# Mutating a minibinder against an Okeania O-GlcNAc transferase

The target is the EGF domain-specific O-linked N-acetylglucosamine transferase from an unclassified Okeania, possibly just one domain of it.

Target sequence: MDRIYISRKQANNRRIINEDEMINFLTKFGFQSVTLESMSVTAQASLLANAKVVISPHGGGLTNLVFCHPGTKVIEIFSPNYIYSCYWLVSNLVGLEYYYLLGENSLGFSFHEFISPNHRLEDIFVNINHLLELMKFVEIT

Starting binder: VKKFKFDDDFDDDDDDDFEDIIEFFSRDDDDDDFDDDGFSDDDLEAILESILQVLSKLLDKLDDNPELKARLKRNIKRFRRFYKRFRKRRRR

Co-folded model of the target and the binder:
């Protein structure tokens, strides 16, 4: 699988509220949706090692970015009220092309904002037009 | 020349990446309201420690794939080198 979207559908938080719409949109560009929870650690690692583009909400599954080849493109999706840069750091140290998208329902963008634990658990709404514009910028359309 | 003398030196173009990462996490405590992003040097250190702890636990789960385990070991070395450079910077 060259292009993957890592779904948090089975998680308790930081899920995409309009995920079906987003997955239908991403499928047009060759993305396959996966959930990592049912996979062995080695299977998860192998999946990321074969990916060329990864899109995911912020979450522990992105620890697997350490298995990506340098130059792999990554889009991390954040709640506007909770942004935590650990996978940006992982991406840079591995040599990945890292990008992010803020979901909606926030006042402006705060890439460095350190949000309270209550906001850490918030689900995310994705503006598909903003996602499309980012994908054009990343050159994956 | 210098990039061959430090154990946290990637020897390559990684020095520019290191400074960019540090600058990104170290921005801004002397600015206005939106500049209190919560990413102080203490926060970055905690992030790096958490990453290293998780990666170390992953090694134990990769015995059935030596290639992935070796790749993870190489990246753990990169993260440790970065962490050492970061800590040296804080001691000044």
């Amino acid at each position: 699988m060259d292009r993957i979207y890592i779904s948090r559908k089975q998680a308790n938080n930081r899920r995409i509220i309009n995920e079906d719409e987003m997955i239908n949109f991403l499928t047009k560009f060759g993305f396959q949706s996966v959930t990592l929870e049912s996979m062995s650690v080695t299977a998860q690692a192998s999946l990321l090692a074969n990916a060329k583009v990864v899109i995911s909400p912020h979450g522990g599954g992105l620890t697997n970015l350490v298995f990506c080849h340098p130059g792999t493109k990554v889009i991390e999706i954040f709640s506007p009220n909770y942004i935590y840069s650990c996978y940006w750091l992982v991406s840079n140290l591995v040599g990945l092309e890292y990008y992010y998208l803020l979901g909606e329902n926030s006042l402006g963008f705060s890439f460095h904002e350190f949000i309270s634990p209550n906001h850490r658990l918030e689900d995310i709404f994705v503006n598909i037009n903003h996602l499309l514009e980012l994908m054009k910028f990343v050159e994956i359309t | 020349v210098k990039k061959f003398k430090f154990d946290d030196d990637f020897d390559d173009d990684d020095d520019d990446d290191f400074e960019d990462i540090i600058e990104f996490f170290s921005r801004d405590d002397d600015d206005d309201d939106f500049d209190d992003d919560g990413f102080s040097d203490d926060d970055l250190e905690a992030i790096l420690e958490s990453i290293l702890q998780v990666l170390s636990k992953l090694l134990d789960k990769l015995d059935d794939n030596p290639e992935l385990k070796a790749r993870l070991k190489r990246n753990i070395k990169r993260f440790r080198r970065f962490y050492k450079r970061f800590r040296k910077r804080r001691r000044r």

Every structure and binding outcome here is a prediction from modeling, and none was measured.

## R78L

The starting binder served as the first template, the best design so far against which a mutant was judged. Its R78, in helix 3, only grazed target L93 and V94. With leucine there, computed binding stayed about level.

L78 just brushed target L93, the binder shifted, and its F39 came away from target Y84. The position was probably too peripheral for a hydrophobic side chain to bury much surface.

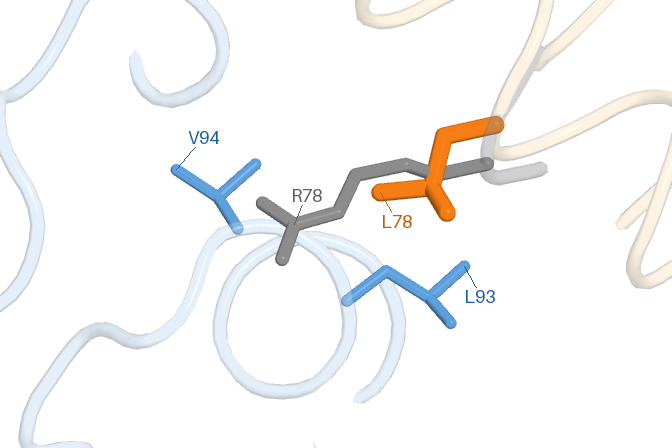
R78L beside target L93 and V94, with the old side chain in gray, the new one in orange and target residues in blue. These views use one predicted model apiece and draw its polar contacts as dashes; only those that persist from model to model count as bonds in the text.

## L48V

Binder L48, in helix 2, rested against target L89. Shortening it to valine sent computed binding down.

The mutant had no reliable placement on the target, so its contacts could not be read. Valine has less reach than leucine and suits a helix less well, and either could have mattered.

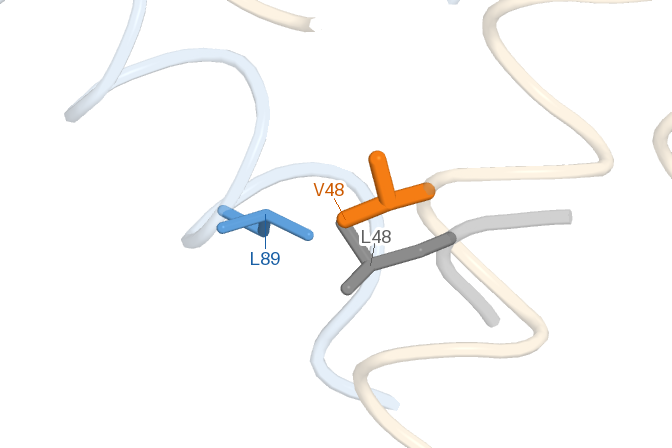
L48V with target L89.

## N75F

In helix 3, binder N75 made a hydrogen bond to the backbone of target V66. Computed binding fell when phenylalanine replaced it.

The model could not place this mutant with confidence. A phenyl ring cannot donate that hydrogen bond, so it may have left a backbone group covered but without a partner.

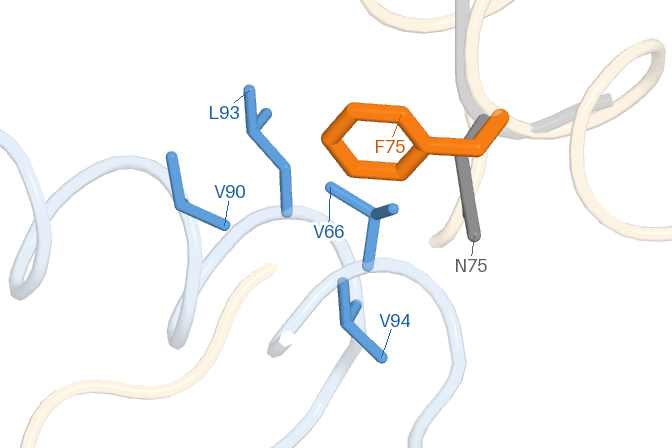
N75F with target V66, V90, L93 and V94.

## I21V

Binder I21, in helix 1, had no consistent contact with the target. Trimming it to valine made little difference to computed binding.

The binder moved, but V21 found no lasting partner either. A methyl group outside the contact area presumably had little to contribute.

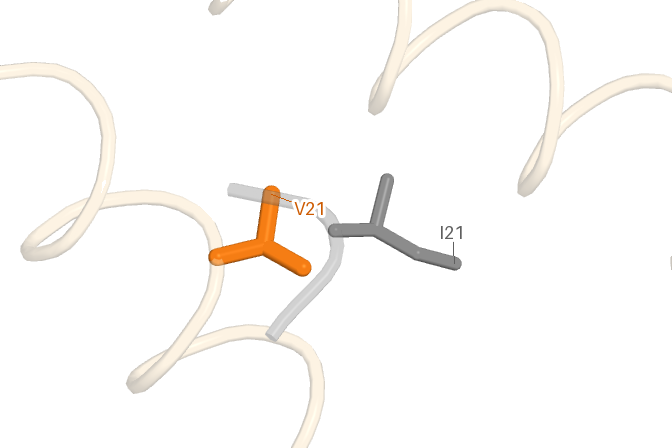
I21V, with the old binder overlaid on the new pose and no target residue near enough to draw.

## D37F

D37 lay in a binder loop and did not regularly touch the target. Swapping its charge for a phenylalanine ring left computed binding roughly unchanged.

F37 did settle against target I83 and S85 as the binder repositioned. The contacts do not explain why this added packing brought no gain.

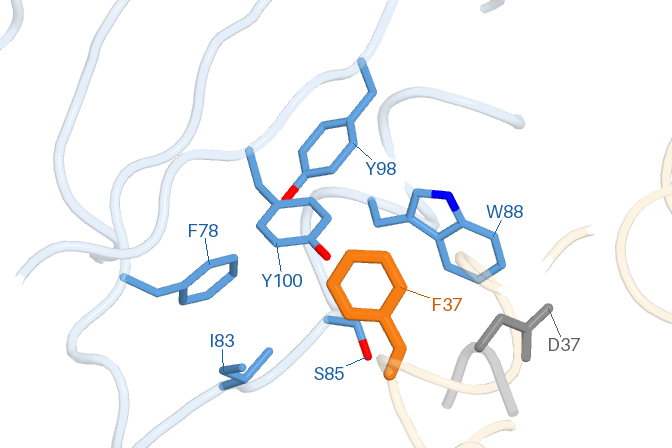
D37F, with the old binder overlaid on the new pose, near target residues including I83, S85 and W88.

## F79H

From helix 3, binder F79 pressed into target V90, L93 and V94. With histidine in its place, computed binding went down.

No dependable pose emerged. Histidine keeps a flat ring but is smaller and more polar, and these aliphatic target side chains probably offered its nitrogens nothing to bond with.

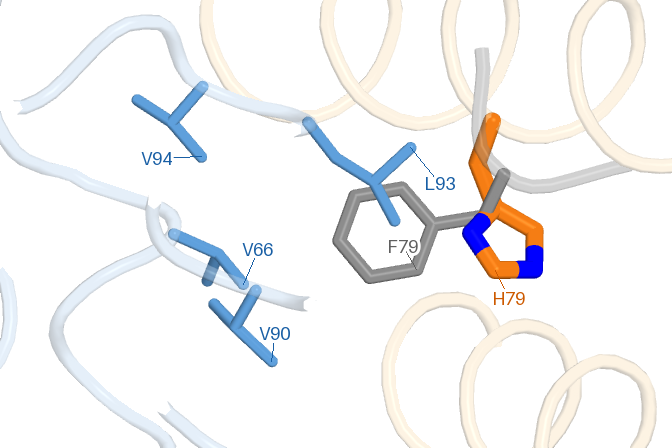
F79H with target V66, V90, L93 and V94.

## F79Y

Tyrosine was tried next at binder F79, over the same target V90, L93 and V94. This lowered computed binding.

Again the placement was uncertain. Tyrosine adds only a hydroxyl, so together with the histidine result this suggested that the patch tolerated polar ring atoms poorly, though crowding could also have contributed.

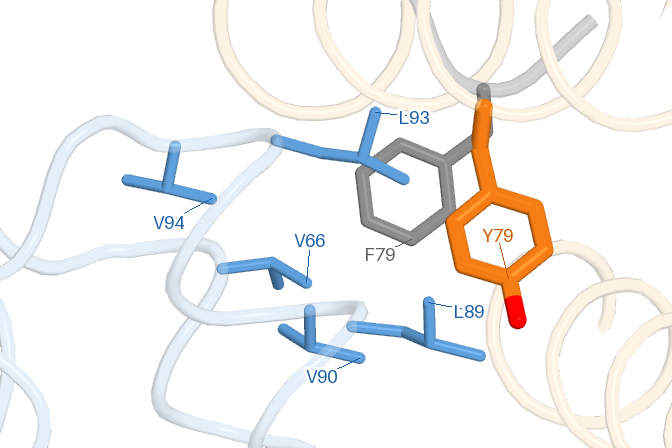
F79Y with target V66, L89, V90, L93 and V94.

## I21W

Binder I21, which lacked a stable target contact, was enlarged to tryptophan. Computed binding hardly moved.

The binder shifted, yet even this large ring gained no consistent hold on the target. On this template, side-chain size at position 21 seemed to matter little.

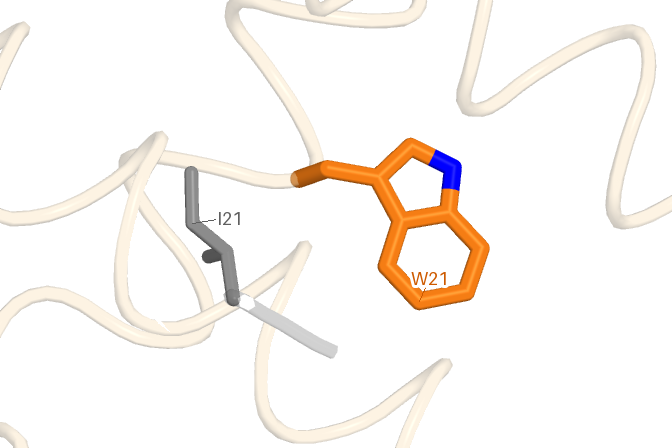
I21W, with the old binder overlaid on the new pose and no target residue within drawing range.

## R78I

Binder R78, at the fringe of target L93 and V94, became isoleucine. The mutant roughly matched the template in computed binding.

I78 only skimmed target L93, while a change in pose brought binder L62 against target T42. As with leucine, the side chain apparently sat too far out to help.

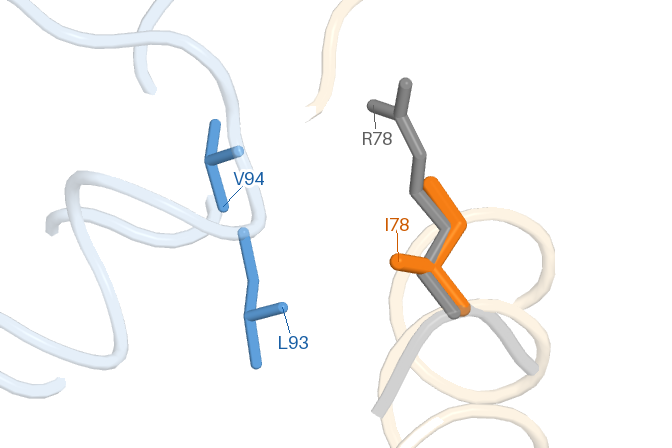
R78I with target L93 and V94.

## L58M

Binder L58, toward the end of helix 2, leaned on target F67. Methionine here drove computed binding up sharply, and the mutant became the template.

M58 kept target F67 and also reached T63 and N64. The binder resettled, bringing its L62 against target V41 and T42 and letting its D63 backbone hydrogen-bond to target T42. In exchange, binder R71 lost its hydrogen bond to the target F67 backbone, and binder L72 left target V66.

Methionine is unbranched and flexible, which likely let it follow a surface that leucine could not. Some of the gain may have come from the reseated loop just after it.

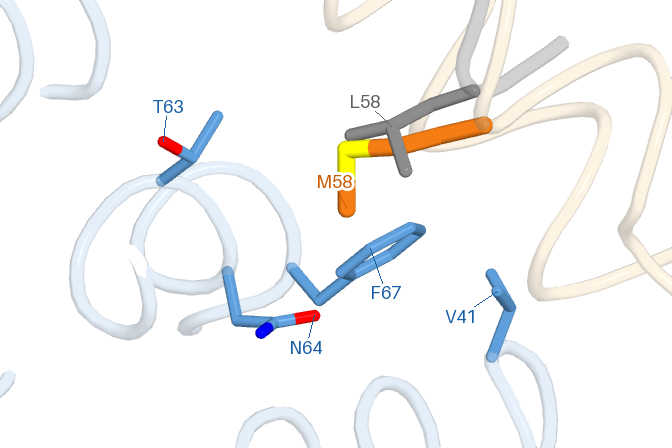
L58M with target V41, T63, N64 and F67.

## L68I

In the L58M template, binder L68 in helix 3 sat against target A45. Changing it to isoleucine brought computed binding down steeply.

I68 still touched target A45 and added F67, while binder F79 lost target V94. These small differences do not account for such a drop. Isoleucine branches closer to the backbone, which may have disturbed how helix 3 lay on the target.

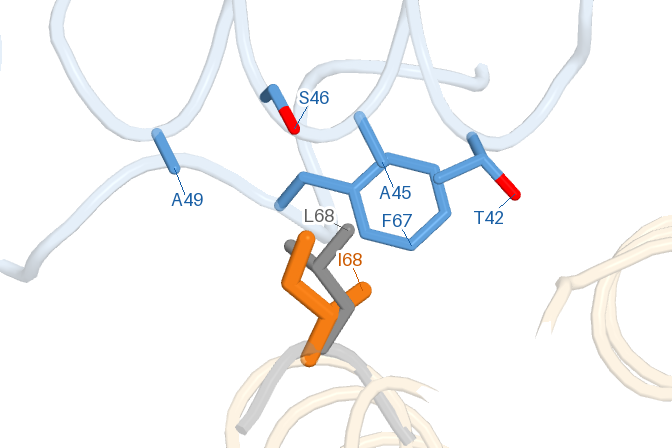
L68I with target T42, A45, S46, A49 and F67.

## I47F

Binder I47, in helix 2, contacted target Y84 and C86. Computed binding rose by a large margin with phenylalanine, making L58M/I47F the template.

F47 gave up target Y84 but spread across C86, Y87, L89 and V90. Binder F39 gained target S85 and C86, and binder I51 moved from target V90 to T63. Binder V54 eased off target T63, and binder M58 off target N64. The broad ring probably filled a largely hydrophobic stretch that isoleucine had only partly covered.

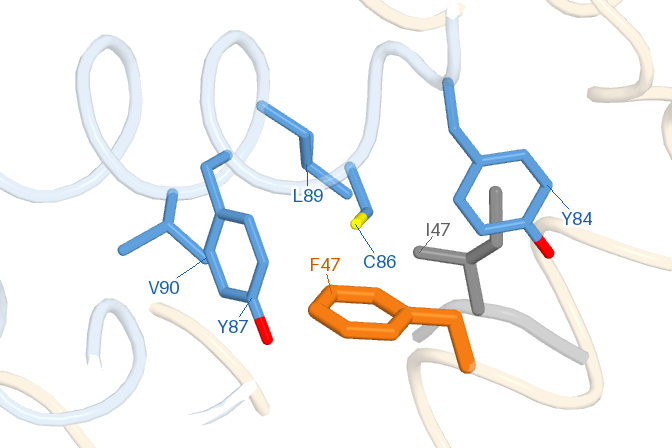
I47F with target Y84, C86, Y87, L89 and V90.

## N75R

Binder N75, still hydrogen-bonded to the target V66 backbone, was replaced with arginine. There was no real change in computed binding, so asparagine stayed.

R75 kept that bond, added one to the target C68 backbone and lay against target V66 and V94. New contacts also appeared at binder L44, K61 and L68. Unlike phenylalanine, arginine can donate hydrogen bonds, which may be why it was tolerated. Why the extra contacts added nothing was unclear.

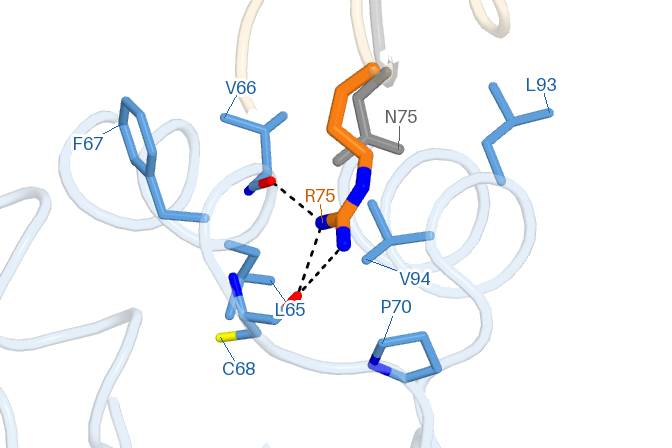
N75R among target residues including V66, C68 and V94.

## F82Y

Binder F82, in helix 3, covered target L89 and L93. Computed binding held about steady with tyrosine.

Y82 touched the same leucines, although the binder shifted and its F25 lost target W88 and L89. The hydroxyl was accepted here, unlike at position 79, perhaps because it could point toward solvent.

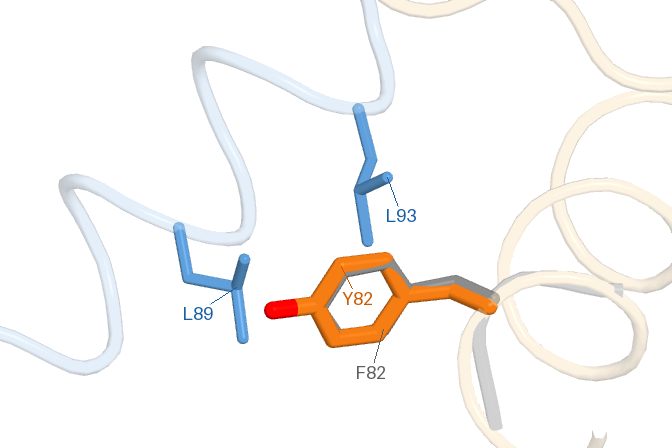
F82Y with target L89 and L93.

## V54Y

In helix 2, binder V54 made only glancing contact with target T63. Tyrosine at this position took computed binding down.

Y54 made fuller contact with target T63, binder F34 reached target I83, and binder R71 regained its bond to the target F67 backbone. However, binder L62 lost target V41 and T42, and binder F39 lost target S85. The bulky ring may have propped the binder away from more useful contacts.

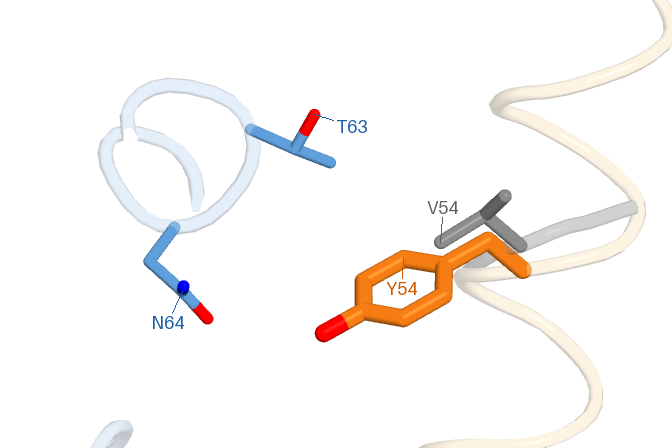
V54Y with target T63 and N64.

## F47N

Binder F47, spanning target C86, Y87, L89 and V90, was changed to asparagine. Computed binding dropped a long way.

N47 abandoned that patch to touch and hydrogen-bond with target Y84. The binder moved, its F25 leaving target W88 and L89 and its I51 leaving target T63, although its R71 recovered the bond to the target F67 backbone. A small polar group evidently could not replace the ring's hydrophobic coverage.

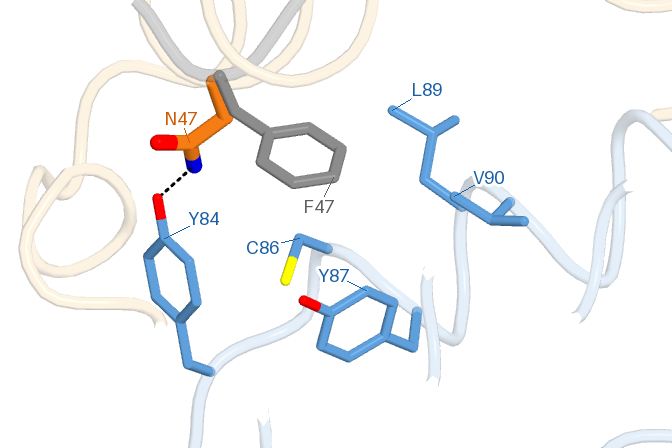
F47N with target Y84, C86, Y87, L89 and V90.

## F47M

Methionine was then tried in place of binder F47 and its contacts with target C86, Y87, L89 and V90. Computed binding declined.

M47 lay along target Y84, S85 and C86, much as isoleucine had. Binder I51, V54 and M58 returned to their earlier partners, and binder F39 lost target C86. Being hydrophobic seemed insufficient here, since among the residues tried only phenylalanine reached target Y87, L89 and V90.

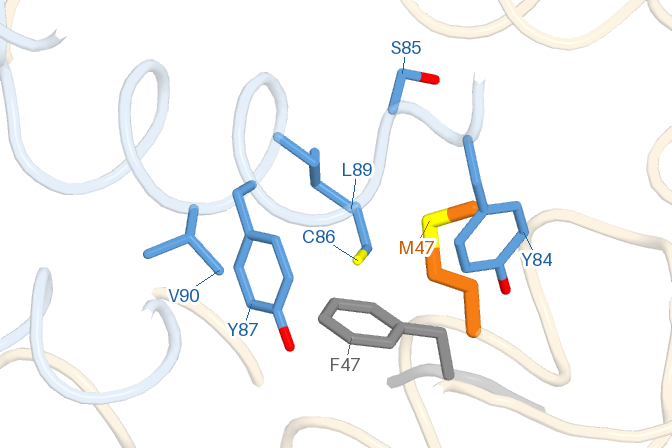
F47M with target Y84, S85, C86, Y87, L89 and V90.

## F39L

From its loop, binder F39 touched target Y84, S85 and C86. Leucine gave about the same computed binding, and the template was kept.

L39 held target Y84 and S85 but not C86, and binder F47 lost target Y87. Meanwhile binder F34 came onto target S85, W88 and Y98, possibly offsetting those losses.

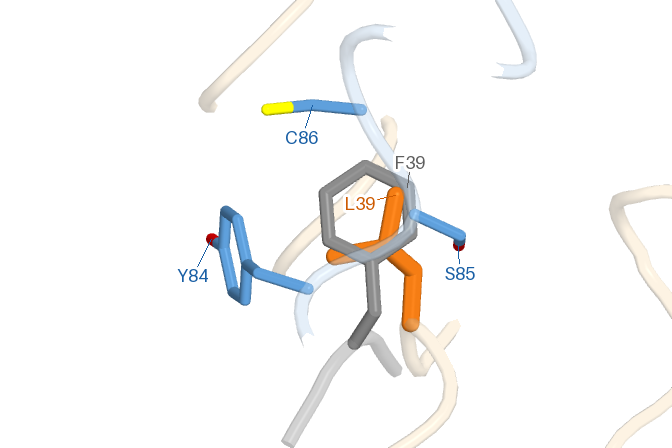
F39L with target Y84, S85 and C86.

## The final design: L58M/I47F

The best design carried L58M and I47F. Its computed binding was far above that of the starting binder, and its interface was modeled with confidence.

Final binder: VKKFKFDDDFDDDDDDDFEDIIEFFSRDDDDDDFDDDGFSDDDLEAFLESILQVLSKMLDKLDDNPELKARLKRNIKRFRRFYKRFRKRRRR

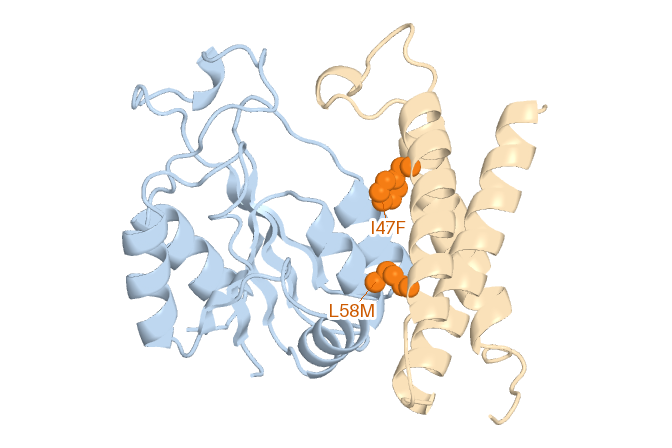
The final complex, with the target in pale blue, the binder in pale orange and the mutated side chains, F47 and M58, as orange spheres.

## What this target wants from a binder

The predictions favor closely fitted hydrophobic side chains on two neighboring target surfaces. The first runs from target Y84 to L93. It favors phenylalanine at binder position 47, over target C86, Y87, L89 and V90, and another at 79, over target V90, L93 and nearby V66. Binder F24, F25, F39 and F82 complete the cover. Binder I21 also joined them in the final model, though it was only mutated on the starting template.

The second surface centers on target F67, with V41, T42, A45 and V66 around it. Here the predictions favor flexible methionine at binder position 58 and leucine at 68, supported by binder L55, L62 and L72. Binder position 75 appears to need a hydrogen-bond donor for the target V66 backbone, with asparagine and arginine both serving.

The models argue against polar rings at binder position 79, asparagine or methionine at 47, phenylalanine at 75, tyrosine at 54, and the seemingly mild swaps L48V and L68I. Binder positions 21, 37, 39, 78 and 82 tolerated the mutations tried without a predicted gain. Extra contacts alone were a poor guide: the predictions favor improving the fit of side chains already on these two surfaces.